# Tuning a nanobody against ribosomal protein uS15

The target is small ribosomal subunit protein uS15 from *Thermomicrobium roseum*: MALYKAQKAAIIEQFRQHENDTGSTEVQVALLTERINILTEHLREHKHDYHSRRGLMKLVGQRRRLLRYLKRTDAQRYQALIQRLGLRG

The starting binder is a 121-residue nanobody: QWQLVESGGGLVQAGGSLRLSCTASGFSIRSYILGWYRQTAGNEREWVAVISAWGITIYADSVKGRFTISRDNAKNTVYLQMNSLKPEDTAVYYCTALGIRGPYDYGDHYWGQGTPVTVSS

Here is the predicted structure of the unmutated complex.
């Protein structure tokens, strides 16, 4: 298995809501959070990488919309998710 | 120049333990997905464990509960703690690092030279 596929599989496995879940809100937010964390660290050392910076802002916006949706529709799942991801409560 | 250097391999009795280390130079592991792969004689290189920059881990089924991957960003090092070793774990172990450059793109992919592990019966 390629490294990037293993990394995606790790996140899907930890955040899936059922055995066949590959696309629930929790899974999508977790996948976004991994890329956000990596790009954030990358940009600390490469502050003029405008391509990656623009990409980071898009990912943050996508995650924010998904988190807002989950909070409105299922506050318990939202709280569990942000605790697992180390996001603000 | 960039470099990944594995250490800690060797000969060990079945049921024993080893800790592999992989130290990066020329780049910071903070922005990299890290992993350990292994290659047994006559087989393709197979993944063993992966750790994200965020610290999320996954293990191959054959090593779950026995192996632990960890990272120390301050020392620029990734580890593989291998417990309850079996003869089937005999392989050359490689560390690897994969970067992220955009929302859908990956960056540089680095490999170490490998460290051999032999588990005797």
């Amino acid at each position: 298995m390629a490294l990037y596929k293993a990394q995606k599989a790790a996140i899907i496995e930890q955040f899936r809501q059922h055995e066949n879940d590959t696309g629930s809100t929790e899974v999508q937010v977790a996948l976004l959070t991994e890329r956000i964390n990596i790009l954030t660290e990358h940009l600390r050392e490469h502050k003029h990488d405008y391509h990656s910076r623009r990409g980071l802002m898009k990912l943050v916006g996508q995650r924010r919309r998904l988190l807002r949706y989950l909070k409105r529709t299922d506050a318990q799942r939202y709280q569990a998710l942000i605790q697992r991801l180390g996001l603000r409560g | 120049q960039w470099q990944l250097v594995e250490s800690g391999g060797g000969l060990v009795q079945a049921g024993g333990s080893l800790r592999l280390s992989c130290t990066a130079s020329g780049f910071s592991i903070r922005s990299y997905i890290l992993g350990w792969y292994r290659q047994t004689a006559g087989n393709e290189r197979e993944w063993v464990a992966v750790i994200s920059a965020w610290g999320i881990t996954i293990y191959a089924d054959s090593v779950k509960g026995r192996f632990t991957i960890s990272r120390d960003n301050a020392k620029n090092t990734v580890y593989l703690q291998m417990n309850s070793l079996k003869p089937e774990d005999t392989a050359v172990y490689y560390c690897t690092a994969l970067g992220i450059r955009g929302p859908y793109d990956y960056g540089d992919h680095y490999w170490g030279q490998g460290t051999p592990v032999t588990v005797s019966s």

All structures and outcomes here are computed predictions, not measurements. Numbering is sequential along each chain, rather than by an antibody scheme, and residues belong to the binder unless marked as the target's.

The site is mostly helical. Framework residues Y37 and W47, with I33, V50 and L98, gather around the target's N-terminal segment. In CDR2, I56 and I58 lie along the target's first helix, while S52 hydrogen-bonds to target E34. CDR3 covers target I38 and L39 and forms backbone hydrogen bonds to target R35.

Each trial mutates the incumbent, the best design so far, which is initially the starting binder.

## Trial 1

With the incumbent as the baseline, R30N, T57F and D105W together sharply lower predicted affinity. Beforehand, R30 rests against target E41, T57 grazes target A10, and the D105 backbone bonds to target R35. Losing charges near oppositely charged partners may matter, but the variant cannot be placed reliably.

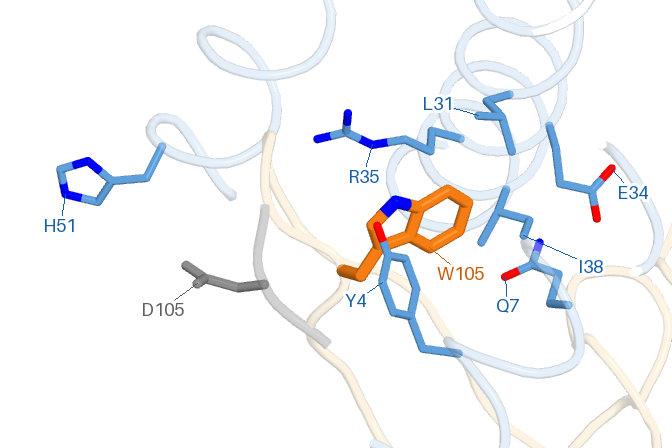
D105W near target Y4, R35 and I38, with the old side chain gray, the new one orange and target residues blue. Only one of the repeated predictions is pictured each time, with dashes for its possible hydrogen bonds; the text follows the consensus of the predictions, so the two can differ.

## Trial 2

One would expect the S52R, Y106G variant to bind far more weakly than the incumbent. Its pose is uncertain, but arginine may be too long for serine's place beside target E34, and glycine removes the ring that lay against target Y4.

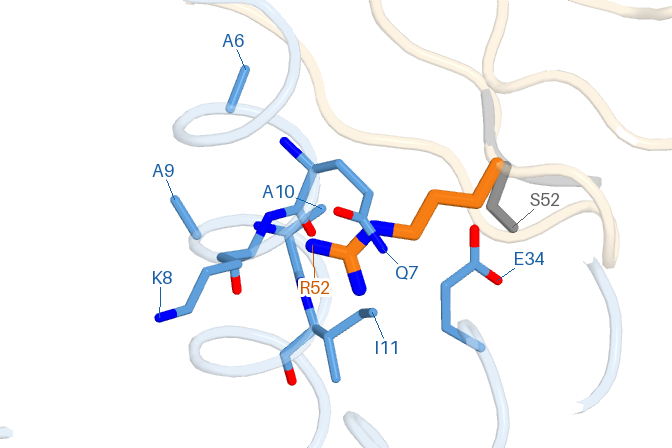
S52R, superimposed on the incumbent's pose, near target Q7 and E34.

## Trial 3

Carrying I33L, V50L and W54N, the nanobody is predicted to be a far weaker binder than the incumbent. Both leucines reshape side chains that met target L3 and Q7, while asparagine replaces a broad ring against target F15, T33 and L85. No dependable structure shows which matters.

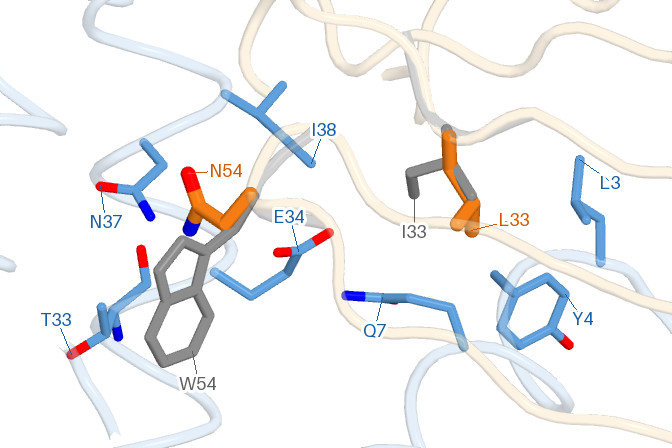
I33L and W54N, overlaid on the incumbent's pose, near target L3, Q7 and T33.

## Trial 4

Relative to the incumbent, R30K, I100L and G102W greatly lower computed affinity. Lysine retains the charge near target E41, and leucine the hydrophobicity near target I38 and L39. Tryptophan may distort CDR3 where the glycine backbone bonded to target R35, though the new geometry is unresolved.

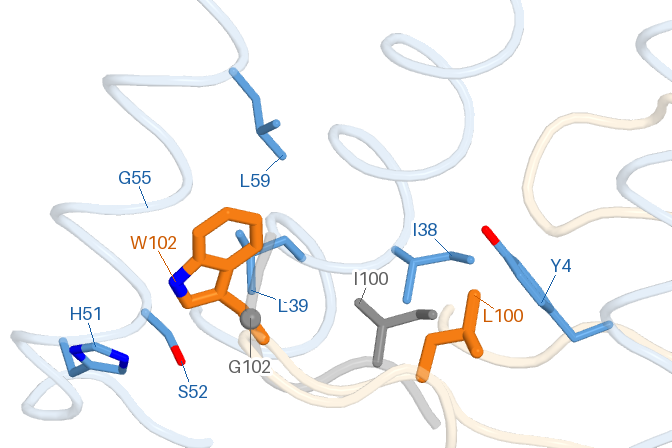
G102W and I100L near target I38, L39 and H51.

## Trial 5

The L98W variant is expected to bind much more weakly than the incumbent. L98, in CDR3, sits against target L3 and Y4. No trustworthy pose emerges, but this lone mutation suggests that a bulky ring fits poorly here despite being hydrophobic.

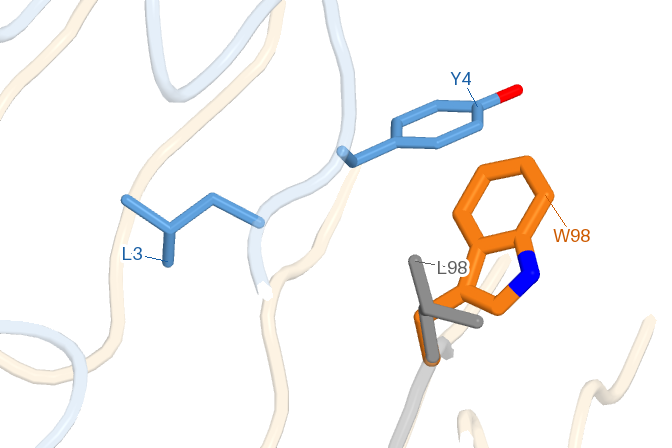
L98W beside target L3 and Y4.

## Trial 6

With I100Y and Y104W, the design is modelled as a far weaker binder than the incumbent. I100 nestles among target R35, I38 and L39, whereas Y104 only skims target R35 and Q62. Larger residues may crowd CDR3, although their contacts are unknown.

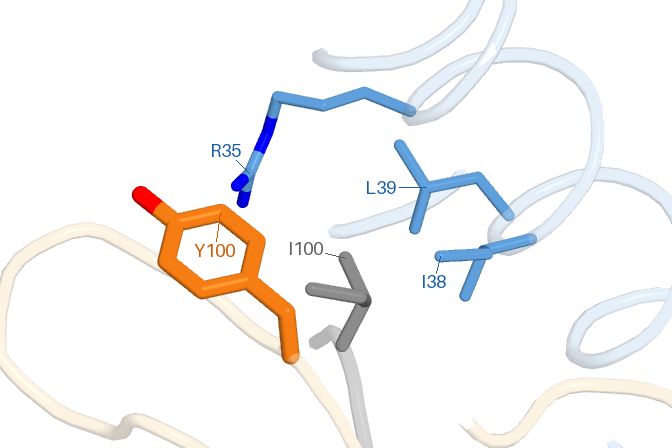
I100Y, superimposed on the incumbent's pose, near target R35, I38 and L39.

## Trial 7

Against the incumbent, S31Y, I58V and D105E steeply lower predicted affinity. Tyrosine adds bulk at target E41 and H42, valine shortens the side chain meeting target A9 and A10, and glutamate lengthens the acid near target R35. The complex is too uncertain to explain the loss.

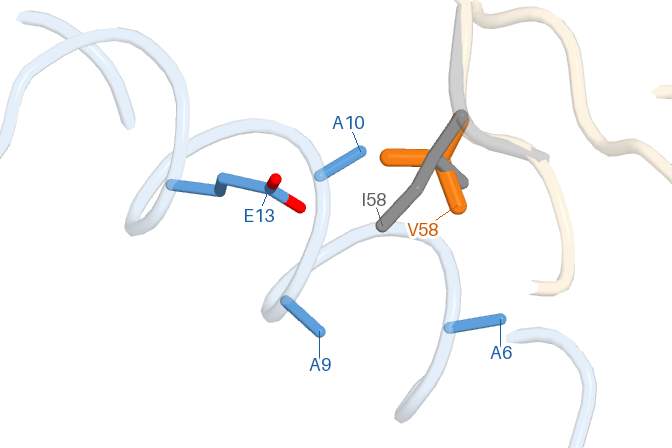
I58V, overlaid on the incumbent's pose, near target A9 and A10.

## Trial 8

One would expect the I33V, A53V, L98V variant to bind more weakly than the incumbent. It trims residues that touched target L3 and enlarges A53 beside target I38. Poorer hydrophobic fit is plausible, but no reliable pose confirms it.

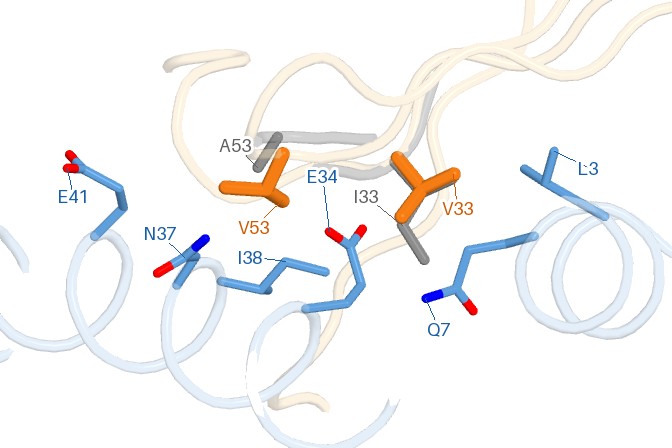
I33V and A53V, laid onto the incumbent's pose, near target L3, Q7 and I38.

## Trial 9

Carrying S52Y, L98N and D105G, the binder is predicted to be far weaker than the incumbent. Its placement is unclear. The mutations put a large ring by target E34, a polar amide by target L3 and Y4, and flexibility into backbone that bonded to target R35; any could be costly.

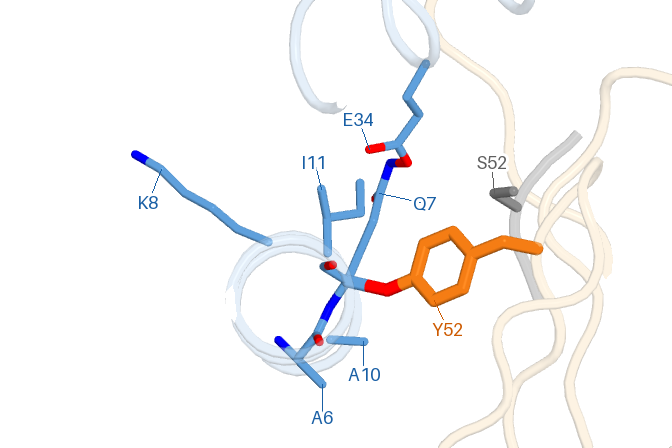
S52Y near target Q7, I11 and E34.

## Trial 10

From the incumbent's baseline, I33L, A53G and D105R lower modelled affinity. Leucine shifts the branching near target L3 and Q7, glycine removes a methyl against target I38, and arginine might repel target R35. The resulting contacts cannot be assigned, and the starting binder remains the incumbent.

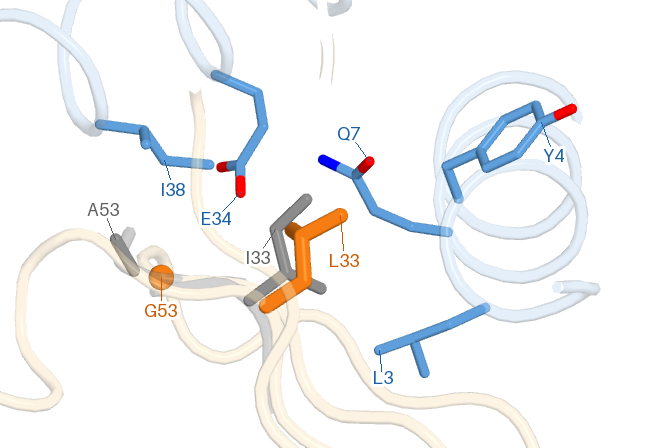
I33L and A53G near target L3, Q7 and I38.

## Trial 11

The I58L variant is expected to bind much more tightly than the incumbent. Both isomers lie against target A9 and A10, and elsewhere L98 loses contact with target L3, so the contacts do not explain the gain. Leucine's branching may better suit the shallow alanine surface. I58L is carried forward.

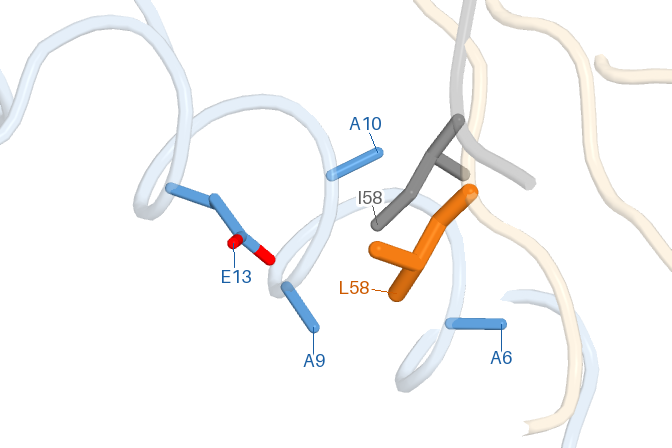
I58L beside target A9 and A10.

## Trial 12

With A53V, W54S and Y106T, the nanobody is predicted to be a stronger binder than the incumbent. V53 keeps alanine's contact with target I38 and its backbone bond to target E34, and T106 still meets target Y4. Position 54 trades packing against target T33, E34 and L85 for a side-chain hydrogen bond to that glutamate.

S52 also gains a bond to target E34, as in the starting design, suggesting that small hydroxyl residues suit this acidic patch. The individual contributions are not separated, and all three mutations are carried forward.

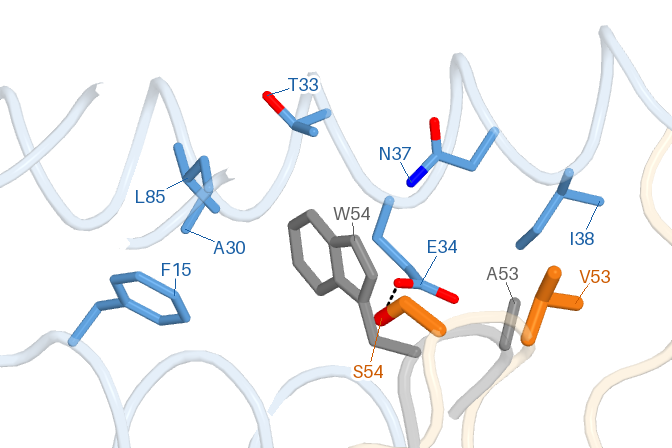
W54S and A53V near target T33, E34 and I38.

## Trial 13

With the incumbent as the baseline, V50S sharply lowers predicted affinity. Valine fits against target L3, A6 and Q7, which serine hardly reaches. Nearby contacts rearrange, with L58 exchanging target A9 for target A6. The small polar side chain probably leaves a largely hydrophobic space underfilled.

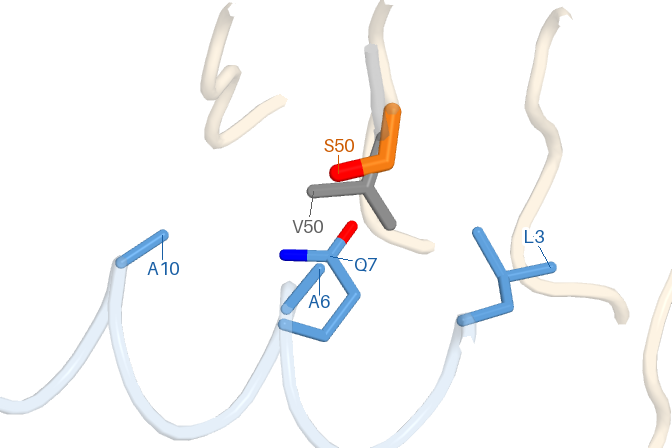
V50S near target L3, A6 and Q7.

## Trial 14

One would expect the I56F, T57V, L58M variant to bind far more weakly than the incumbent. F56 retains target I11 and Q14 but loses target A10, V57 stays marginal, and M58 keeps leucine's partners. Farther away, the D105 backbone loses its bond to target R35. Changing three consecutive residues may shift how CDR2 seats the binder.

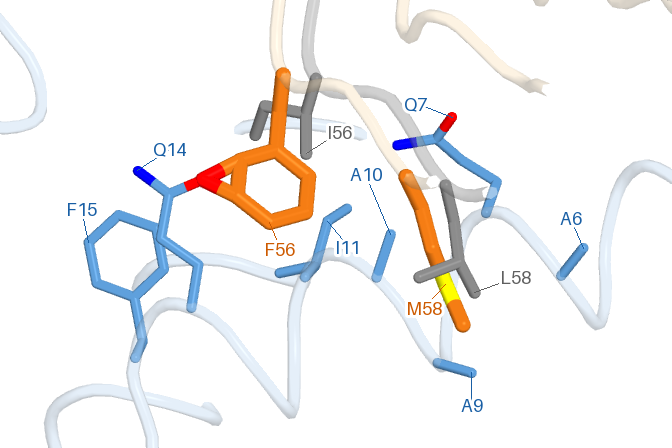
I56F and L58M near target A9, A10, I11 and Q14.

## Trial 15

Carrying I33L and Y104H, the design is computed to be a much weaker binder than the incumbent. L33 keeps target L3 and Q7 but loses target Y4 and I38, while H104 gives up tyrosine's faint contacts. Every variant containing I33L has fared worse, hinting that isoleucine's shape matters, though the mutation is never isolated.

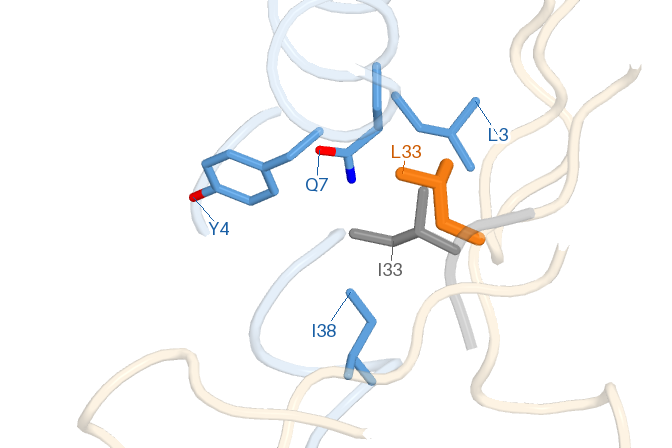
I33L among target L3, Y4, Q7 and I38.

## Trial 16

Relative to the incumbent, I33N, S54G and P103A greatly lower predicted affinity. With no credible pose, only the old contacts offer clues. Asparagine brings polarity beside target L3 and I38, glycine deletes a hydroxyl bonded to target E34, and alanine removes a rigid ring against target G55 and L59.

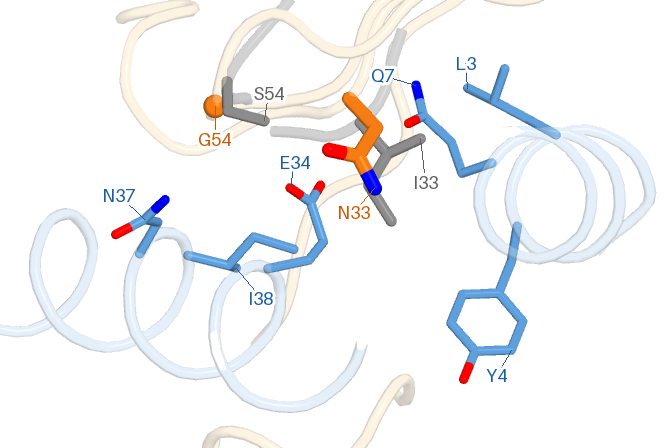
I33N and S54G near target L3, E34 and I38.

## Trial 17

The S52Y, G102Q, D105L variant is expected to bind far more weakly than the incumbent. Tyrosine may not fit where serine bonded to target E34, and the CDR3 mutations may disturb backbone bonds to target R35. Both ideas are tentative because the variant's orientation is uncertain.

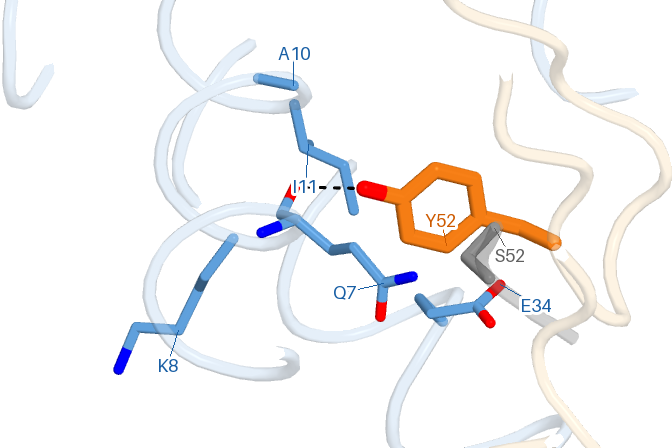
S52Y beside target Q7, A10 and E34.

## Trial 18

With L98K, the nanobody is predicted to be a weaker binder than the incumbent. Leucine contacts target L3 and Y4, whereas lysine only brushes the former. Along CDR3, I100 and G102 lose their interactions with target R35. A charge on this hydrophobic patch seems to unsettle the loop.

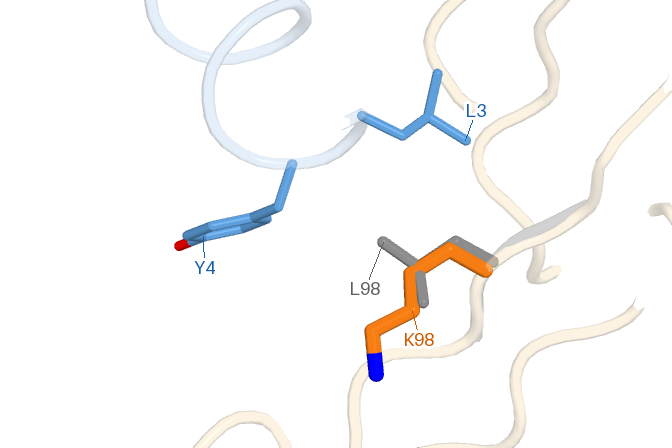
L98K beside target L3 and Y4.

## Trial 19

Against the incumbent, I56F and T106W raise predicted affinity. F56 exchanges target A10 for the aromatic target F15 while keeping target I11 and Q14. Threonine met only target Y4, but W106 also spreads across target R35 and I38. Elsewhere, S54 gains a hydrogen bond to target N37, and I33 releases target Y4 and I38.

Broader aromatic packing plausibly helps. However, I56F also appears in the unfavorable trial 14, so its value may depend on context, and neither mutation earns sole credit. Both are carried forward.

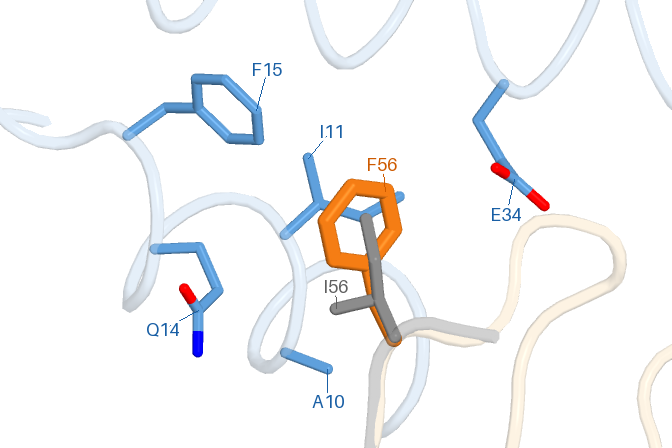
I56F near target I11, Q14 and F15.

## What the target wants

The best design carries A53V, W54S, I56F, I58L and Y106W, and is predicted to bind far more tightly than the start, with a confidently modelled interface.

Its sequence is: QWQLVESGGGLVQAGGSLRLSCTASGFSIRSYILGWYRQTAGNEREWVAVISVSGFTLYADSVKGRFTISRDNAKNTVYLQMNSLKPEDTAVYYCTALGIRGPYDWGDHYWGQGTPVTVSS

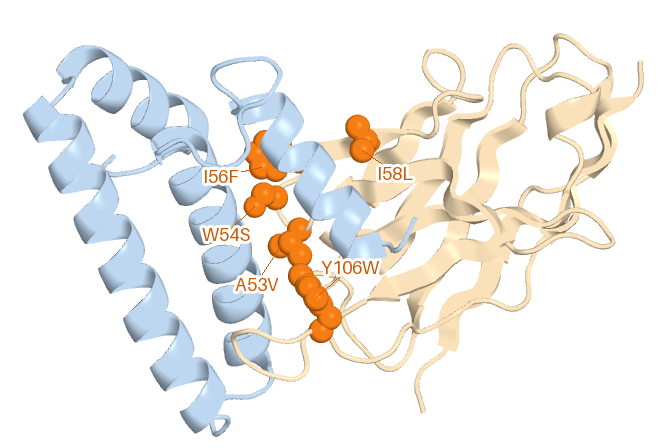
The final complex, with the target pale blue, the binder pale orange and side chains that differ from the start as orange spheres.

The predictions favor medium-sized aliphatic side chains along the target's N-terminal helix. Single mutations give the clearest evidence: V50 against target L3, A6 and Q7, L58 against target A9 and A10, and L98 against target L3 and Y4. I33, Y37 and W47 complete this part of the interface.

Combined mutations suggest further preferences: serines at 52 and 54 to hydrogen-bond with target E34, valine at 53 against target I38, and aromatics at 56 and 106, facing target F15 and Y4 respectively. I100 and P103 remain against target L39.

The predictions disfavor serine at 50 and tryptophan or lysine at 98. Less certainly, since other mutations always accompany them, they also argue against bulky residues at 52 or 102 and against replacing I33, I100 or D105.